The target is a gamma-glutamylcyclotransferase AIG2-like domain-containing protein from Cyanophyceae.

Target sequence: MAESKIKFPGEVRVFVYGTLKPGEANYQKYCAGKVKVAQRGFALGELFALPMGYPAMTLGEGQVQGHLLSFADLGILKELDDLEGYHPSRQTPENLYNRQYIEIFKIQGLCLSWAWAYFMTPEQVIQLGGVPQSDGWWSGCGIRANRCYEV

Starting minibinder sequence: EEEEEEFSEEDRLYFLLLLIKRFGYLYFKRRGRYSSRRSRSSLSASDLKFILRIMMKKGGFKSPEEYLKYIGIPNYRRFFSRFLEEEEEEQ

Co-folded model of the target and the binder:
Amino acid sequence: MAESKIKFPGEVRVFVYGTLKPGEANYQKYCAGKVKVAQRGFALGELFALPMGYPAMTLGEGQVQGHLLSFADLGILKELDDLEGYHPSRQTPENLYNRQYIEIFKIQGLCLSWAWAYFMTPEQVIQLGGVPQSDGWWSGCGIRANRCYEV
Amino acid sequence: EEEEEEFSEEDRLYFLLLLIKRFGYLYFKRRGRYSSRRSRSSLSASDLKFILRIMMKKGGFKSPEEYLKYIGIPNYRRFFSRFLEEEEEEQ
């Protein structure tokens, strides 16, 4: 009953909360022109800003705000895995981020959807000097001299 | 007219080295070769360049030079020239 993970055949859904969000630094290179649908949502977890200029989410009970992106081609996962330093044959501590399939929630009404998301372990966040983002929202607009777009 | 606020280049370099060491510790932990309290001598120049490339790519920076400008180290090439010279002794 709770296994409705993919709504449409051939679709790949990724929840993004950092540089891959619409208007953020990596969206144009990795997502623009490939995304079929983008919509706001949240995932359960804890969000941290890293001093390197991007964020990380850990497992937890907070709300991490972001976007659910739908793609038509599984090839996107290989590109995103490379960006996120994830390889499926490595152990969790050997990857920078680890990809997990998780439930995504909409703000109004419960519109449950499953999507891939990238996590760090709490140990890695501590080692990298992560700063909690209690409102669950991260933006890179103030870090770079470049303008950001609101989508 | 001058309105720049600055941190010393030495402070910014120290910050970058701290980040590289912490990130390198996490990345090389799987190899079992990295000691968490050891000096940067456990990381080769090529390891440091690789880590920097990953950090800047994940953050959406287009080059190491752009990333170092973001963190306030405009003398990127002179900094890495010293690392590159030491790397030439590699066997």

Every structure and binding effect described here is computed, not measured.

Q: Is changing the binder's phenylalanine 61 to glutamate something I'd regret, binding-wise?

A: Probably; predicted binding gets worse. The substitution trades an aromatic ring in a loop for a negative charge. Neither design can be placed reliably on the target, so contacts cannot explain the difference. The starting design stays as the baseline, the best so far and the one the next mutant is built on.

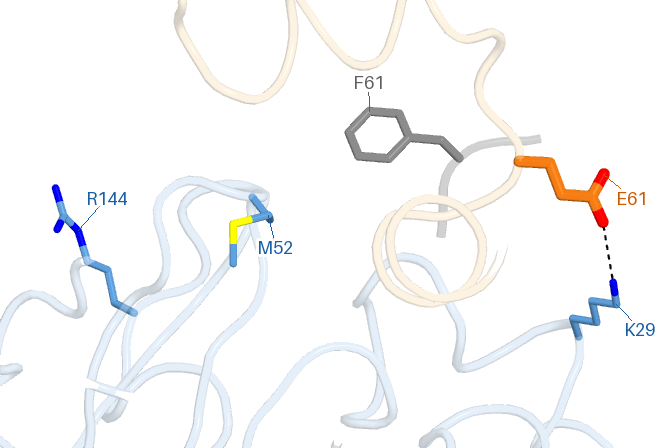
Binder phenylalanine 61 (gray) to glutamate (orange), with target Lys29, Met52 and Arg144 in blue. Dashes in these pictures mark polar contacts in a single prediction; the discussion ignores those that don't recur across predictions.

Q: Does lysine 58 to tyrosine, in the binder's second helix, help or hurt?

A: It is predicted to hurt. A flexible, positive side chain becomes a bulky, neutral one, but both binding modes are again too uncertain to show why that matters. The baseline keeps Lys58.

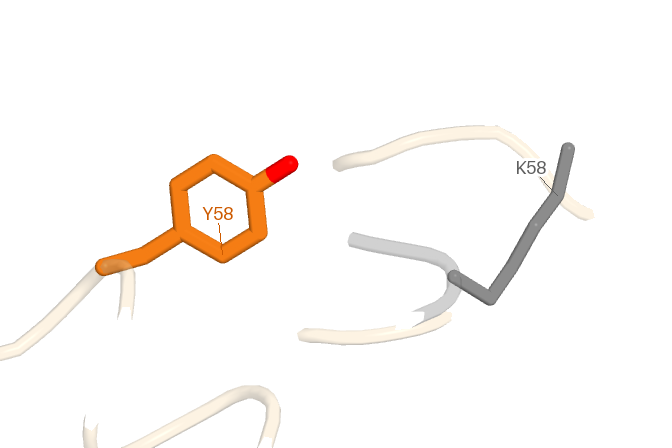
Binder lysine 58 to tyrosine, with the old binder overlaid on the new pose and no target residue near enough to draw.

Q: Which bin does glycine 59 to alanine belong in: stronger binder, weaker binder, or no change?

A: Stronger binder, as predicted, and the complex now has a credible arrangement. Ala59, in the binder's second helix, only brushes target Thr19, Ala25, Met52, Gly53 and Tyr54. Alanine favors a helix more than glycine does, so the gain may come from a steadier backbone more than from these light contacts. This mutant becomes the baseline.

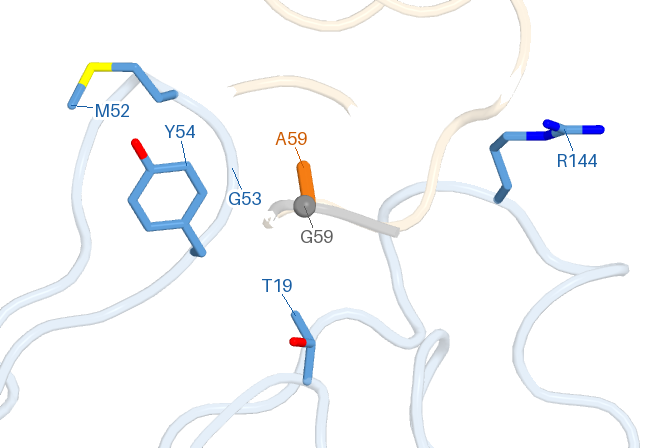
Binder glycine 59 to alanine, with target Thr19, Met52, Gly53 and Tyr54.

Q: Would I regret ordering leucine 19 to valine?

A: Not really; predicted binding is about the same. Leu19, in the binder's first helix, rests against target Leu128. With valine the binder shifts, keeping that contact and reaching target Met52. Either hydrophobic side chain seems to serve, and the baseline is unchanged.

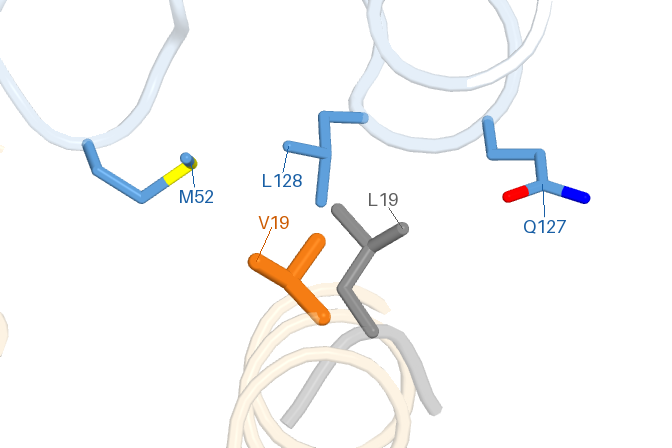
Binder leucine 19 to valine, with target Met52, Gln127 and Leu128.

Q: Does isoleucine 73 to arginine help or hurt?

A: It helps predicted binding, although neither residue holds a lasting target contact from this binder loop. The binder repositions: its Arg22 hydrogen-bonds to the backbone of target Gln127, its Phe23 meets target Met52, and its Leu26 replaces its Leu19 against target Leu128. The benefit may therefore be indirect, and a charged residue may also suit a loop better than a greasy one. Arg73 joins the baseline.

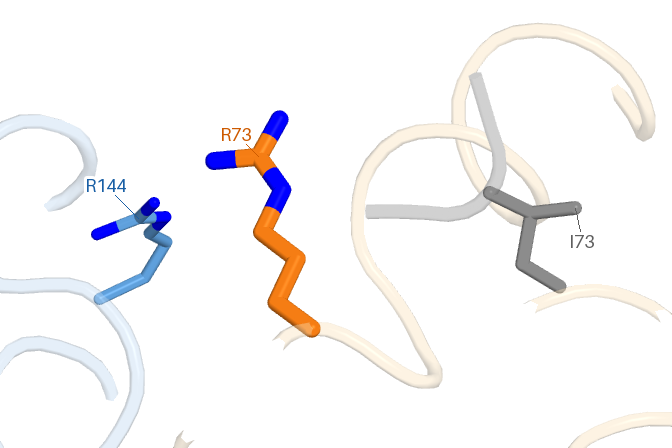
Binder isoleucine 73 to arginine, with target Arg144 and the old binder overlaid on the new pose.

Q: How would you sort tyrosine 67 to glutamate: stronger binder, weaker binder, or no change?

A: A much weaker binder, by prediction. Tyr67, in the binder's third helix, hydrogen-bonds to the backbone of target Met52, and without it the binder has no dependable placement. Glutamate is shorter, charged and lacks the hydroxyl donor, so it probably cannot stand in. The baseline keeps Tyr67.

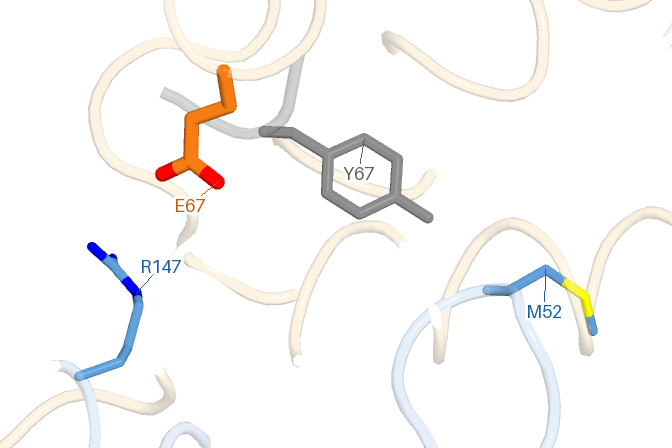
Binder tyrosine 67 to glutamate, overlaid on the earlier pose, with target Met52 and Arg147.

Q: Is lysine 58 to isoleucine an order I'd regret?

A: Probably; predicted binding gets far worse. In the baseline, binder Lys58 forms a salt bridge with target Glu84, lies against target Tyr54, Leu83 and Tyr97, and hydrogen-bonds through its backbone to target Thr19 and Asn26. The mutant has no clear binding mode. The site seems to suit a long carbon chain with a positive tip, which short, branched isoleucine cannot supply. Lys58 stays.

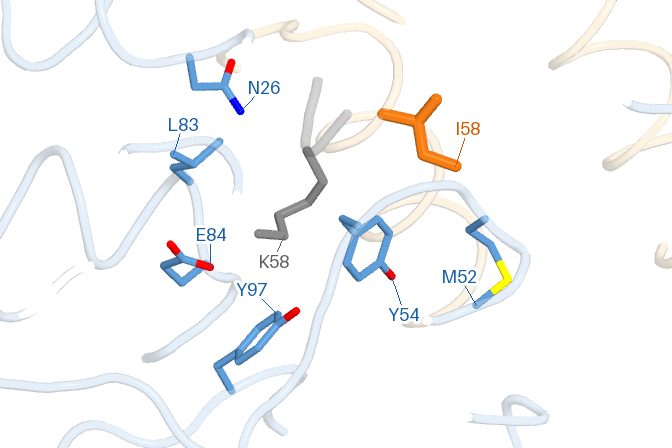
Binder lysine 58 to isoleucine, with target Asn26, Tyr54, Leu83, Glu84 and Tyr97.

Q: Does leucine 19 to arginine help or hurt?

A: Neither, in the prediction. Binder Leu19 now sits against target Pro51, whereas arginine reaches target Gln124 and hydrogen-bonds to Gln127. As the binder moves, its Arg12 and Leu16 gain contacts while its Arg22, Phe23 and Leu26 lose some. These changes plausibly cancel, and the baseline keeps leucine.

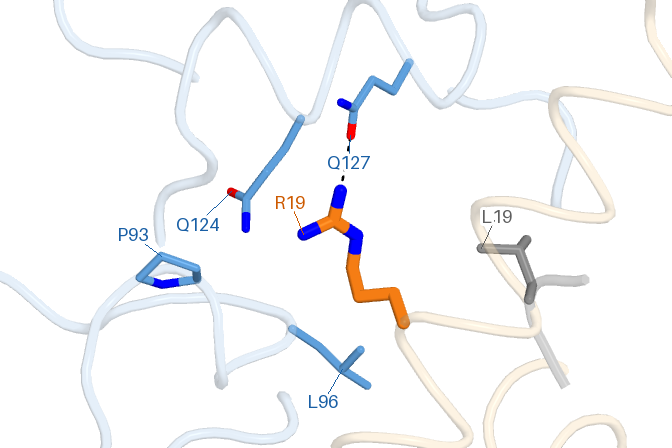
Binder leucine 19 to arginine, with target Pro93, Leu96, Gln124 and Gln127 and the old binder overlaid on the new pose.

Q: Where does tyrosine 70 to phenylalanine go: stronger binder, weaker binder, or no change?

A: Stronger binder, as computed. Tyr70, in the binder's third helix, lies against target Ile143, Arg144 and Arg147. Phenylalanine keeps the Ile143 contact and exchanges the arginines for target Gly53. Losing the hydroxyl may let the ring settle into a less polar spot. Phe70 enters the baseline.

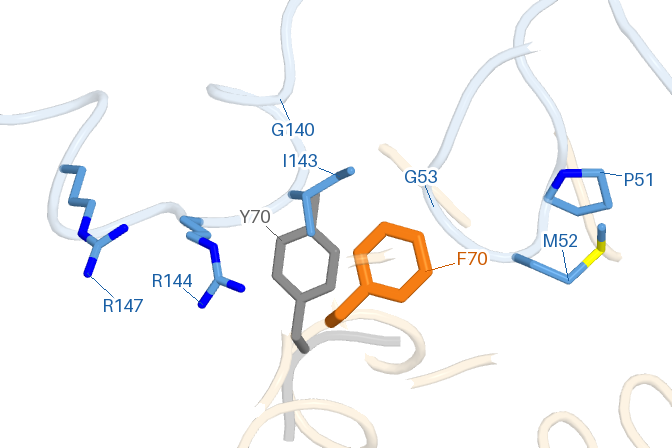
Binder tyrosine 70 to phenylalanine, with target Gly53, Ile143, Arg144 and Arg147.

Q: Would I regret glutamate 66 to tyrosine, binding-wise?

A: Probably; binding is predicted to be far worse. Glu66, in the binder's third helix, only grazes target Arg144, yet the mutant cannot be placed with confidence. So light a contact does not explain so large a loss, though attraction between the opposite charges might contribute. Glu66 stays.

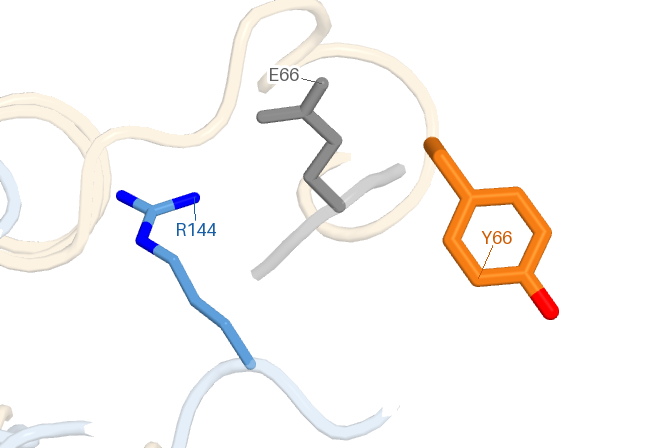
Binder glutamate 66 to tyrosine, overlaid on the earlier pose, with target Arg144.

Q: Does phenylalanine 83 to leucine help or hurt?

A: It is predicted to help. Phe83, in the binder's fourth helix, skims target Gln127 and Leu128, while leucine makes no persistent contact. Elsewhere, binder Phe70 gains target Gly140, binder Tyr76 trades target Ile143 for Gly53, and binder Phe61 leaves target Arg144. The smaller side chain may allow these rings to fit better. Leu83 is carried into the baseline.

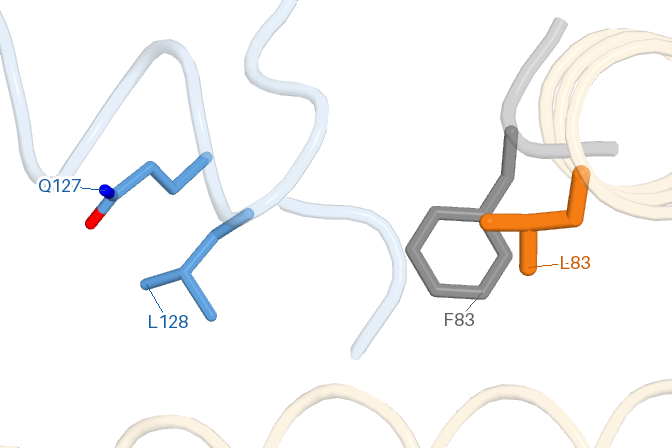
Binder phenylalanine 83 to leucine, with target Gln127 and Leu128.

Q: Which bin takes methionine 55 to glutamine: stronger binder, weaker binder, or no change?

A: A much weaker binder, as modelled. Met55, in the binder's second helix, nestles against target Met52. Glutamine instead contacts and hydrogen-bonds to target Tyr54, and the binder shifts. Its Ala59, Phe61 and Phe70 gain contacts, but its Leu19 leaves target Pro51 and its Leu26 leaves target Gln127 and Leu128. The new hydrogen bond apparently cannot repay the lost hydrophobic fit. Met55 stays.

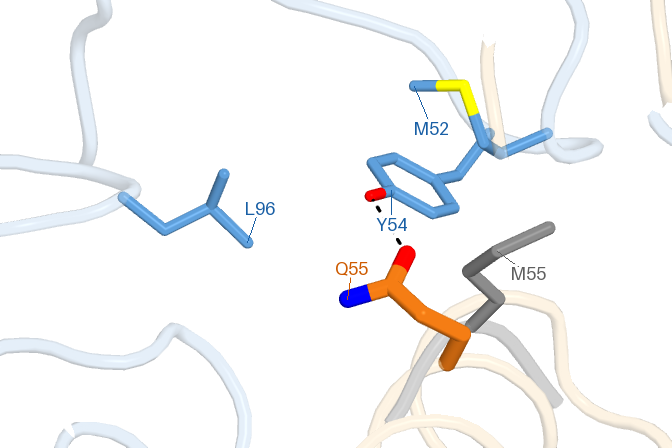
Binder methionine 55 to glutamine, with target Met52, Tyr54 and Leu96.

Q: Is phenylalanine 23 to valine something I'd regret ordering?

A: Not really; computed binding is essentially unchanged. Phe23, in the binder's first helix, now contacts target Leu96. In the mutant, binder Val23 and Leu19 both meet target Met52, and binder Arg30 reaches target Glu94, which may make up for the missing ring. The baseline keeps Phe23.

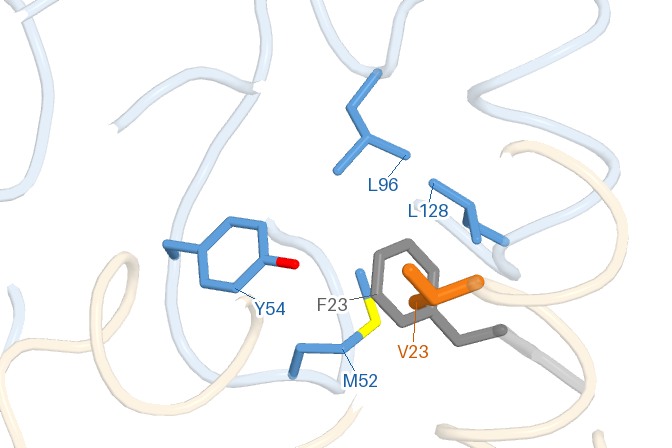
Binder phenylalanine 23 to valine, with target Met52, Tyr54, Leu96 and Leu128.

Q: Does tyrosine 76 to arginine help or hurt?

A: It hurts predicted binding. Tyr76, in the binder's fourth helix, covers target Pro51 and Gly53. Arginine still touches Pro51 and hydrogen-bonds to its backbone, but the Gly53 contact passes to binder Ala59, and binder Phe70 loses target Gly140. A flat ring probably suits this proline and glycine surface better than a flexible, charged chain. Tyr76 stays.

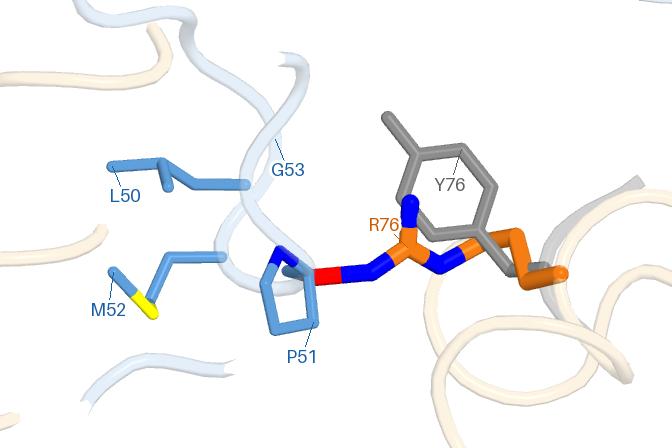
Binder tyrosine 76 to arginine, with target Leu50, Pro51, Met52 and Gly53.

Q: How would you sort phenylalanine 79 to isoleucine: stronger binder, weaker binder, or no change?

A: Weaker binder, by prediction. Phe79, in the binder's fourth helix, spans a hydrophobic patch of target Ala49, Leu50, Pro51 and Val131. Isoleucine scarcely reaches Pro51. The binder shifts, gaining some contacts and losing others, including the hydrogen bond from its Arg31 to the backbone of target Glu94. The patch seems to need size as well as hydrophobicity. The baseline keeps Phe79.

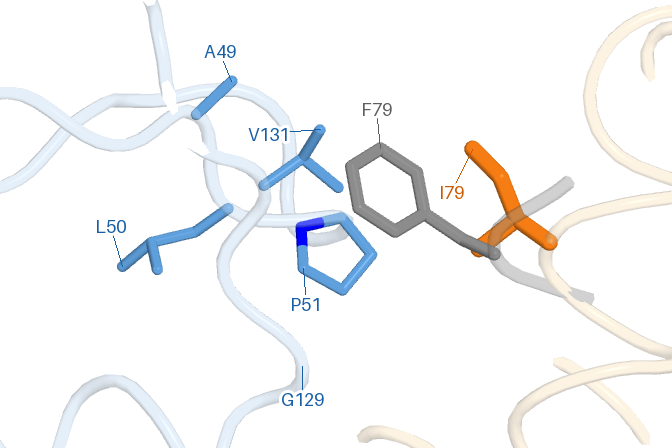
Binder phenylalanine 79 to isoleucine, with target Ala49, Leu50, Pro51 and Val131.

Q: Would I regret ordering lysine 58 to arginine?

A: Not really; expected binding is about the same. Binder Arg58 preserves the lysine's packing, its backbone hydrogen bonds and its salt bridge with target Glu84, while binder Arg30 adds a hydrogen bond to target Gln127. Unlike tyrosine and isoleucine, arginine is long, flexible and positive, which is probably why it is tolerated. The baseline stands.

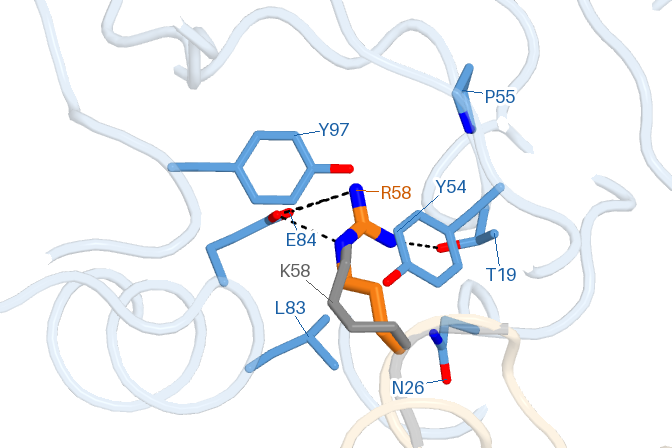
Binder lysine 58 to arginine, with target Thr19, Asn26, Tyr54, Leu83, Glu84 and Tyr97.

The best design overall combines glycine 59 to alanine, isoleucine 73 to arginine, tyrosine 70 to phenylalanine and phenylalanine 83 to leucine. It is predicted to bind far better than the start, with a confidently modelled interface.

Final sequence: EEEEEEFSEEDRLYFLLLLIKRFGYLYFKRRGRYSSRRSRSSLSASDLKFILRIMMKKAGFKSPEEYLKFIGRPNYRRFFSRLLEEEEEEQ

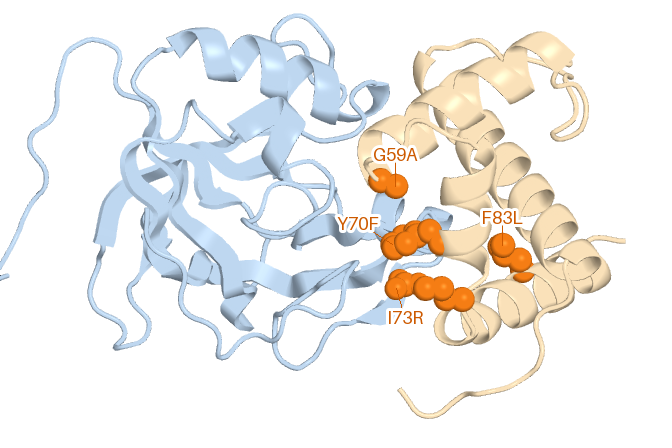
The final complex, with the target pale blue, the binder pale orange and the substituted side chains as orange spheres.

The predictions favor a binder that surrounds the target's stretch from Ala49 to Tyr54 with hydrophobic and aromatic side chains. That means a large ring at binder position 79 for the patch around target Pro51, binder Met55 against target Met52, and binder Phe70 and Tyr76 beside target Gly53. They also favor two polar anchors: binder Tyr67 bonding to the backbone of target Met52, and lysine or arginine at binder position 58 pairing with target Glu84.

Around this core, the preferred binder residues are Ala59, Glu66, Leu83 and Arg73, the last of which hydrogen-bonds to the backbone of target Gly140 in the final model. Binder positions 19 and 23 accept the substitutions tried without benefit. The predictions argue against shrinking the ring at 79, replacing the positive chain at 58 with a neutral one, or giving up Met55, Tyr67 or Tyr76 for a more polar residue, even where that adds a hydrogen bond.